# A nanobody against ApaG, one substitution at a time

The target was the Co2+/Mg2+ efflux protein ApaG from Thermaceae: MPIRNDIHVKVEVVYAQAHSRPGQHVFVYFITLENQGHETVQLLRREWFIQDGWGGVVHVEGEGVVGEKPILEPGQLYRYNSFCPLAHPPGLMWGFYTFQNMLGALFRVEIPAFALRLPDAHRTLN

The starting binder was this nanobody: QVQLVESGGGLVQPGGSLRLSCAASGSTSSIIERGWYRQAPGEQRESVASMRINGNTWYADSVKGRFTISRDNAKNTVALQMNSLKPEDTAVYYCHAWTLYRLRQADYWGQGTQVTVSS

Backbone model:
Amino acid sequence: MPIRNDIHVKVEVVYAQAHSRPGQHVFVYFITLENQGHETVQLLRREWFIQDGWGGVVHVEGEGVVGEKPILEPGQLYRYNSFCPLAHPPGLMWGFYTFQNMLGALFRVEIPAFALRLPDAHRTLN
Amino acid sequence: QVQLVESGGGLVQPGGSLRLSCAASGSTSSIIERGWYRQAPGEQRESVASMRINGNTWYADSVKGRFTISRDNAKNTVALQMNSLKPEDTAVYYCHAWTLYRLRQADYWGQGTQVTVSS
């Protein structure tokens, strides 16, 4: 399955302190997808790799995003949010989206790695 | 549960201004992000502007410099100031809230308010 770069992926992350507790740190991620290509495509699947501060990697995959399989026309944006509970920050998330064009051809788009870090106020100074 | 009520839509000439307002009620402390989407006839609903609980804002490129999102936390309202309006801004505008509560996320939508930019 080929990898394409004409679907731009931007990720922004916030720590949800009010929704977190020791051993369950909640990070909200905000995704913007932009079709910078010339053909209409549909998002079909997502894959996530999540690494915690102890080094373990969890693989999560499924159909669509947030219960949808958005269709992106050329120039169109699609935005969605979700969250990641993490026991042992800092962590790292990365992955892939699988898209399909109108001819049925499948391709993947990389999700650039982003960090899951506690705010500076939680860090121990040495 | 969150309820959203929009106001402020209407008919305006090109170059004019409108201010949309959205009042939130119910479990408003669960709101992480809220803002505005729009949908023109025959088009998909698109994100216009949003504001996160930390105060960060986002704007679609098509509205940057013309639209400003703001909030009044005491009244649980968010507003969209729309300046230099163009015919292509004609759409139904929807208030939107994204919530998180005990590891459950949800989207809430207002009824929509029509904005028409025409001479």

The site lay mostly on the target's β-strands, with hydrophobic Val28, Phe30 and Phe83, polar Asn81 and Ser82, and charged Glu12 and Arg79. A nearby helix contributed His19. The nanobody met this surface with all three CDR loops and part of its framework. Numbering runs sequentially along each chain rather than following an antibody scheme.

Every structure here was computed, and every verdict on binding is a prediction from a modelled interface, not a measurement. Each trial was compared with the baseline, the best design up to that point.

## CDR3 and CDR1 at His19 and Phe83

The first trial changed the binder's leucine 100 to serine. This CDR3 leucine had rested against the target's His19 and Phe83. Compared with the baseline, the substitution produced far looser predicted binding, and the model could not place the nanobody reliably. Small, polar serine probably left those rings without a hydrophobic partner.

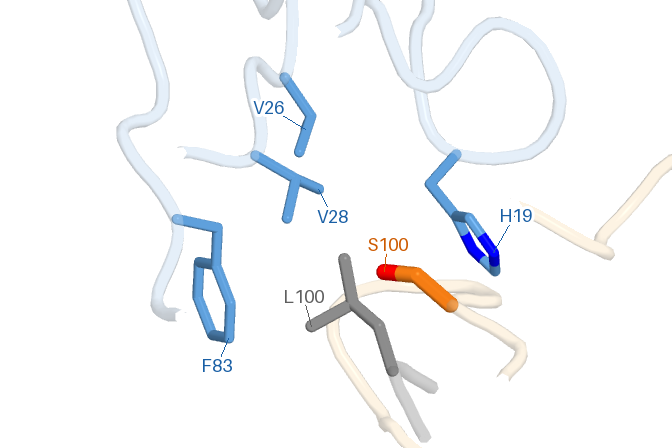
Leucine 100 (gray) to serine (orange), with the target's His19, Val26, Val28 and Phe83 in blue. Only one of the repeated predictions is pictured each time, with dashes for its possible hydrogen bonds; a bond that most other predictions lack is treated as absent in the text.

Next, leucine 103, also in CDR3 and touching the target's Phe83, became glycine. Next to the baseline, this variant was predicted to bind far worse, and its position on the target was uncertain. Glycine has no side chain to cover a phenyl ring, and it may also have loosened the loop.

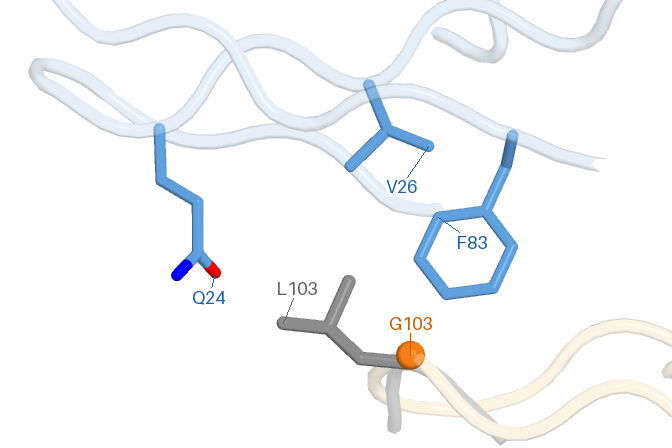
Leucine 103 to glycine, laid onto the earlier design's pose, near the target's Gln24, Val26 and Phe83.

In CDR1, isoleucine 32 lay against the target's His19 and Val28. Changing it to asparagine hurt predicted binding greatly, leaving no trustworthy model of the complex. Asparagine is similar in size, so the likely trouble was a polar amide on a largely nonpolar patch.

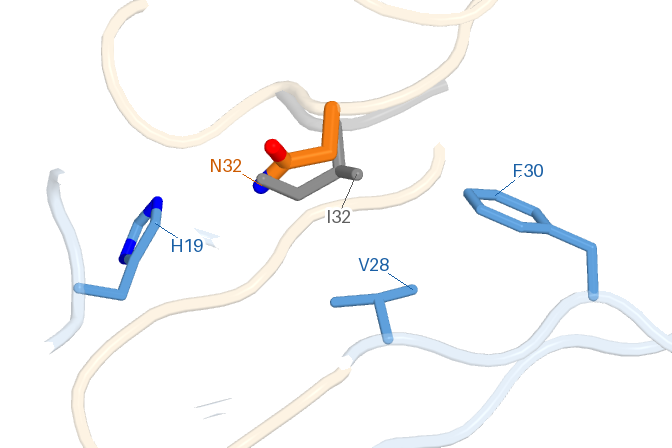
Isoleucine 32 to asparagine, laid onto the earlier design's pose, near the target's His19, Val28 and Phe30.

## Arg79 and Phe83

The following trial concerned tryptophan 58 to glutamate, in CDR2, where the indole had leaned on the target's Arg79. Predicted binding worsened. Glu58 formed a salt bridge with the target's Lys10 but sat near the like-charged Glu12. Elsewhere, the binder's Asp61 approached the target's Glu34, another like-charged pairing, and the binder's Gln44 lost its hydrogen bond to the target's Gln76. The new salt bridge apparently could not offset these changes and the missing ring.

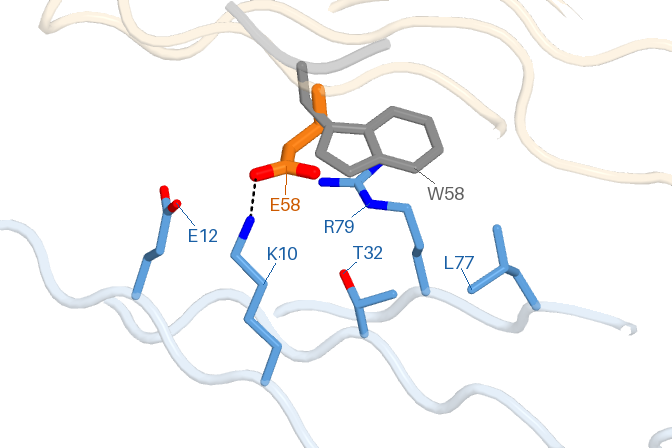
Tryptophan 58 to glutamate, with the target's Lys10, Glu12, Thr32, Leu77 and Arg79.

Back at the target's Phe83, the binder's leucine 103 was changed to proline. Relative to the baseline, this sharply lowered predicted affinity, and no dependable binding mode emerged. Proline is nonpolar but short, so, like glycine, it probably could not replace leucine's reach. It also restricts the backbone.

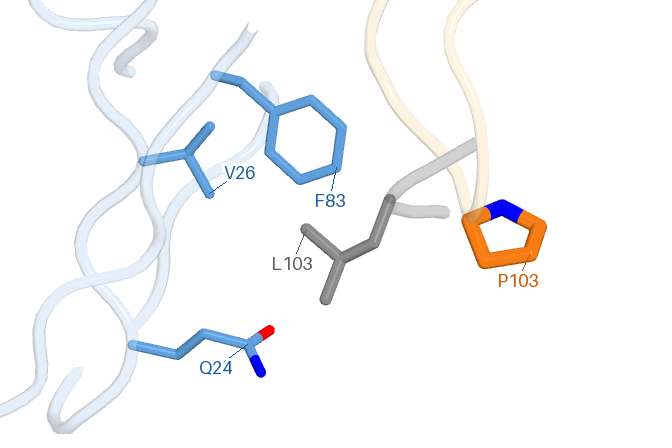
Leucine 103 to proline, laid onto the earlier design's pose, near the target's Gln24, Val26 and Phe83.

Changing tryptophan 58 to histidine put a smaller ring in place of the one beside the target's Arg79. It gave looser predicted binding than the baseline, although His58 still touched Arg79. Together with the glutamate result, this suggested that the broad indole mattered, perhaps because it offers arginine a better surface for stacking and cation–π attraction.

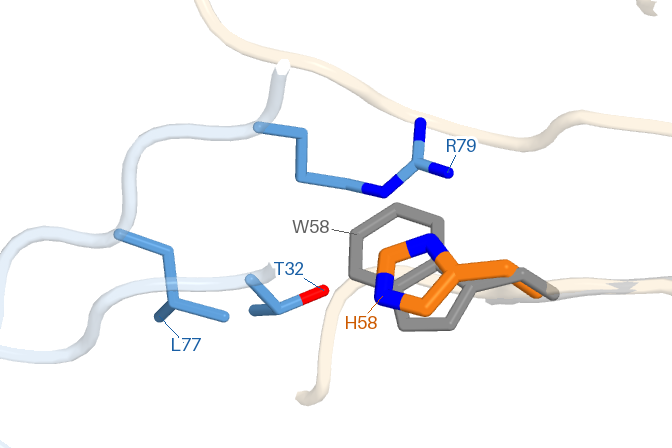
Tryptophan 58 to histidine, with the target's Thr32, Leu77 and Arg79.

## Position 34 in CDR1

The binder's arginine 34, which had no consistent contact with the target, became methionine. This variant was predicted to bind better than the baseline. Met34 made no lasting contact either, so the contacts did not explain the gain. An indirect effect on neighbouring loops was possible. Met34 was carried forward into the new baseline.

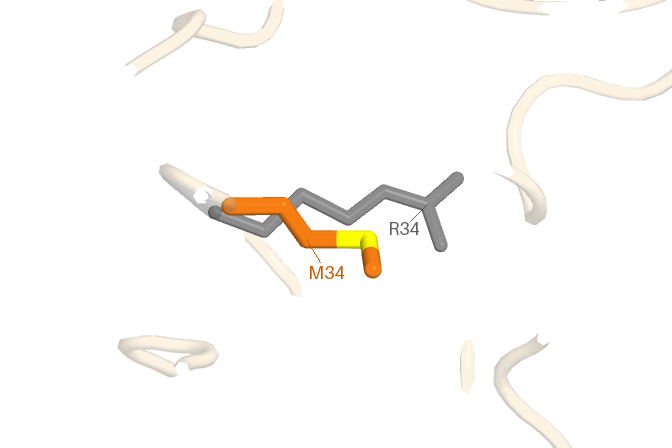
Arginine 34 to methionine, with no target residue close enough to draw.

## Along CDR3

The binder's glutamine 105 hydrogen-bonded to the target's Asn81 backbone and to Ser82, while lying against Phe83. Changing it to methionine badly hurt predicted binding, and the model found no convincing placement. Methionine has similar length but lacks the amide, which pointed to the hydrogen bonds as the important loss.

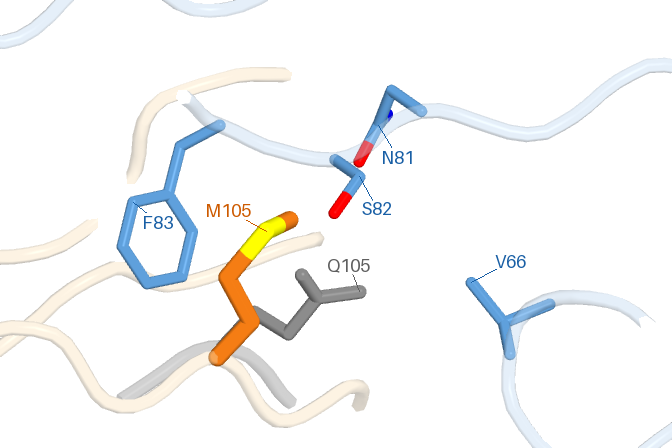
Glutamine 105 to methionine, with the target's Val66, Asn81, Ser82 and Phe83.

Then came tyrosine 101 to proline, at a CDR3 position without persistent target contact. Predicted binding worsened greatly, and the arrangement of the complex became uncertain. No lost side-chain contact accounted for this. Proline may have distorted the stretch that presents the binder's Leu100 and Leu103.

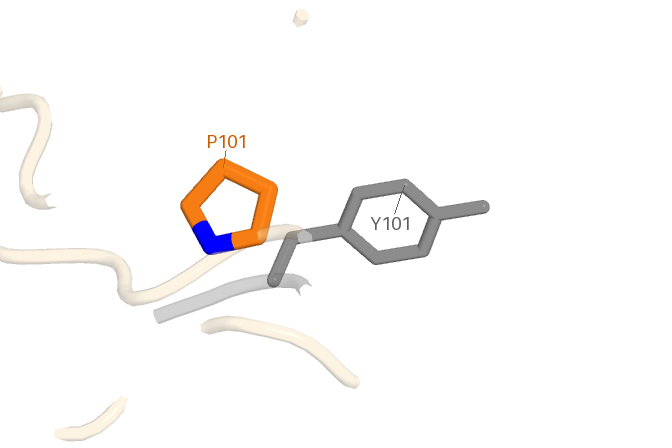
Tyrosine 101 to proline, with no target residue close enough to draw.

Leucine 103 to glycine was tried again, now with Met34 present, removing the side chain that met the target's Phe83. Against this baseline, it steeply lowered predicted affinity, with no reliable docking. Met34 apparently could not compensate for the missing hydrophobic contact.

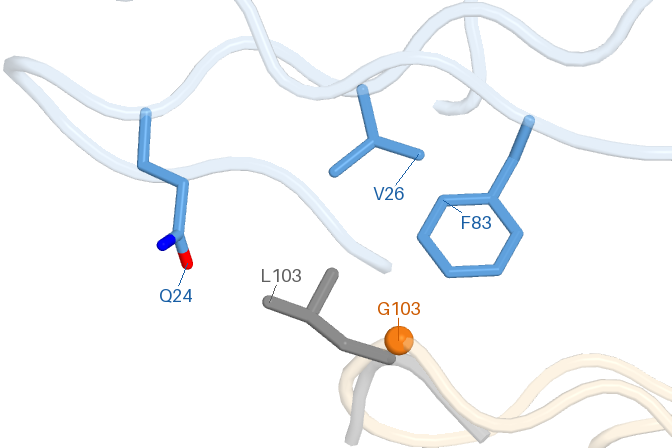
Leucine 103 to glycine in the Met34 design, laid onto the earlier pose, near the target's Gln24, Val26 and Phe83.

Glutamine 105 to leucine replaced the binder's link to the target's Asn81, Ser82 and Phe83 with a branched hydrocarbon. It produced far looser predicted binding than the baseline, and the nanobody's orientation could not be trusted. As with methionine, nonpolar bulk seemed a poor exchange for hydrogen bonds, even beside a phenylalanine.

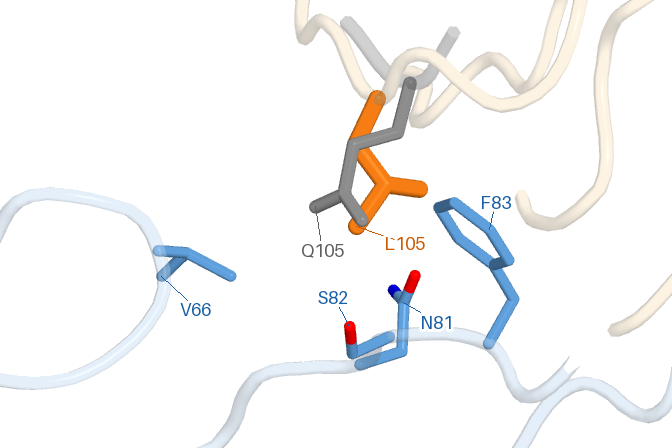
Glutamine 105 to leucine, with the target's Val66, Asn81, Ser82 and Phe83.

Leucine 103 to proline was also repeated with Met34 present, again altering the residue against the target's Phe83. The variant was predicted to bind much worse than the baseline and lacked a well-defined placement. In both backgrounds, this position appeared to need leucine's length, its backbone preferences, or both.

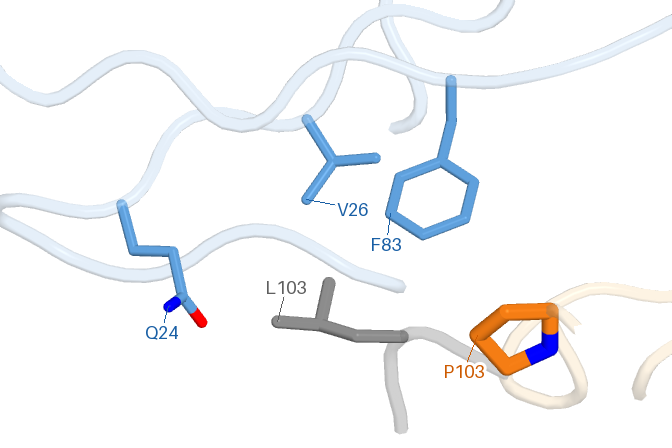
Leucine 103 to proline in the Met34 design, laid onto the earlier pose, near the target's Gln24, Val26 and Phe83.

In this baseline, the binder's leucine 100 touched the target's His19 and Phe83 and also made a backbone hydrogen bond to His19. Changing it to proline severely hurt predicted binding, and no credible complex was modelled. Like serine, proline probably covered too little of the rings, and its constrained backbone may also have disrupted the hydrogen bond.

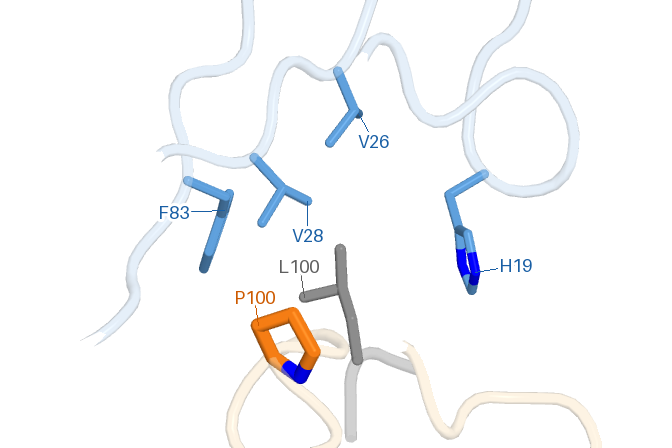
Leucine 100 to proline, laid onto the earlier design's pose, near the target's His19, Val26, Val28 and Phe83.

Further along CDR3, the substitution was aspartate 107 to asparagine, at a residue with no regular target contact. Predicted binding improved. Asn107 did not engage the target consistently either, so the contacts offered no explanation. Removing a charge while keeping the shape may have subtly affected the loop. Asn107 joined Met34 in the baseline.

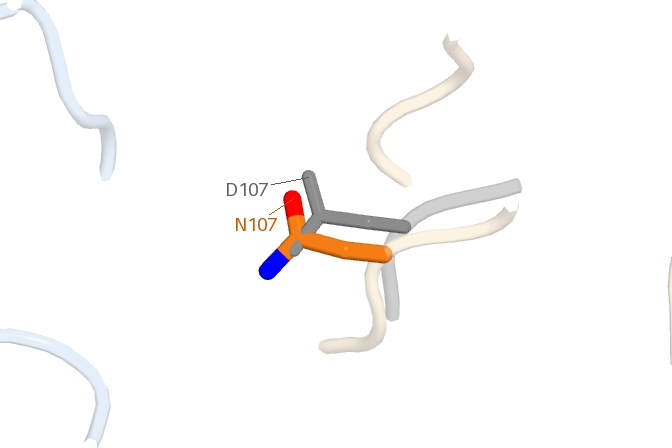
Aspartate 107 to asparagine, with no target residue close enough to draw.

## The strands around Phe30 and Asn81

In CDR2, arginine 52 became tyrosine. The arginine had formed a salt bridge with the target's Glu12 and touched Phe30, while sitting near the like-charged Arg79. The substitution greatly lowered predicted affinity relative to the baseline. Tyr52 kept the Phe30 contact and hydrogen-bonded to Arg79, and the binder's Ile32 and Asn54 gained contacts with the target's Val28 and Val14, respectively. However, the Glu12 salt bridge was gone, and the binder's Glu33 lost its contact with Phe30, its salt bridge with Arg79 and its hydrogen bond to Asn81. Disrupting this network probably outweighed the gains.

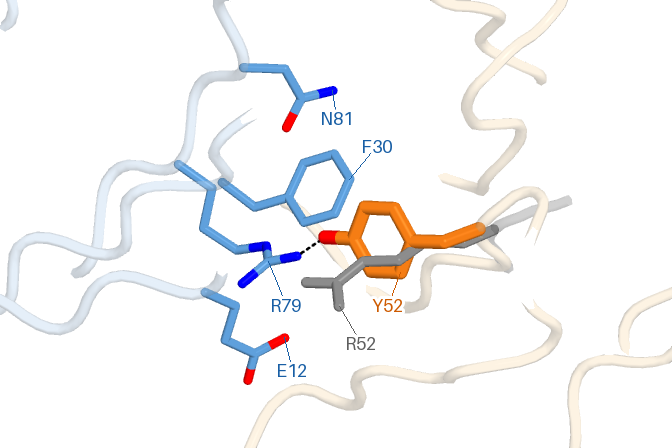
Arginine 52 to tyrosine, with the target's Glu12, Phe30, Arg79 and Asn81.

The binder's tryptophan 98, in CDR3, lay against the target's Val28, Asn81 and Ser82. Changing it to phenylalanine produced predicted binding about equivalent to the baseline's. Phe98 kept Asn81 and Ser82 but no longer reached Val28, while the binder's Arg52 added a packing contact with the target's Glu12. The smaller ring seemed sufficient but offered no clear advantage, and Trp98 stayed.

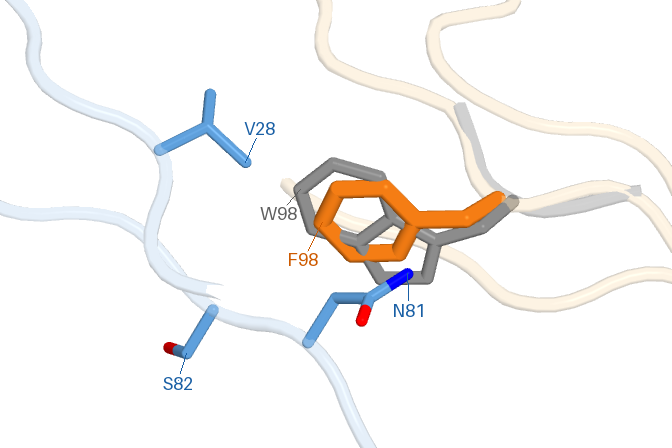
Tryptophan 98 to phenylalanine, with the target's Val28, Asn81 and Ser82.

## The whole interface

The best design combined arginine 34 to methionine with aspartate 107 to asparagine. It was predicted to bind far better than the starting nanobody, and its interface was modelled with confidence.

Its sequence was: QVQLVESGGGLVQPGGSLRLSCAASGSTSSIIEMGWYRQAPGEQRESVASMRINGNTWYADSVKGRFTISRDNAKNTVALQMNSLKPEDTAVYYCHAWTLYRLRQANYWGQGTQVTVSS

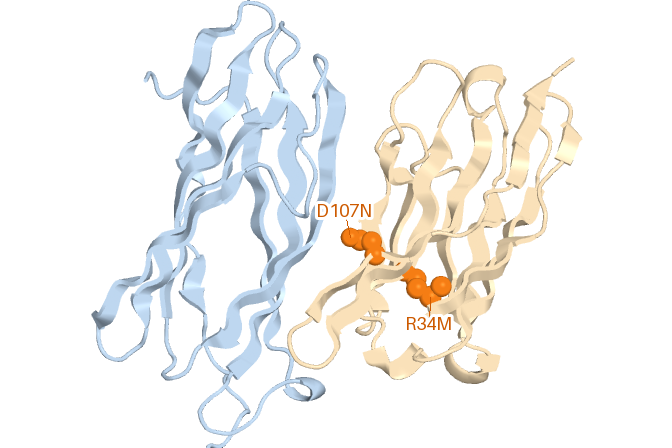
The final complex, with the target pale blue, the binder pale orange, and the binder's Met34 and Asn107 side chains as orange spheres.

Against this target, the predictions favored substantial aliphatic side chains at binder positions 32, 100 and 103, covering the target's His19, Phe30 and Phe83 in the final model. They favored a hydrogen-bonding glutamine at 105 for the target's Asn81 and Ser82, a broad tryptophan at 58 against Arg79, and arginine at 52 paired with Glu12. Either tryptophan or phenylalanine served at 98. The binder's Glu33, Gln44, Ser47 and Ser50 supplied further polar contacts but were never substituted.

The predictions argued against small or polar replacements on the hydrophobic patch, nonpolar residues at 105, tyrosine at 52, and proline at 100, 101 or 103. They favored preserving the contact residues and placing uncharged methionine at 34 and asparagine at 107, where neither had a consistent target contact.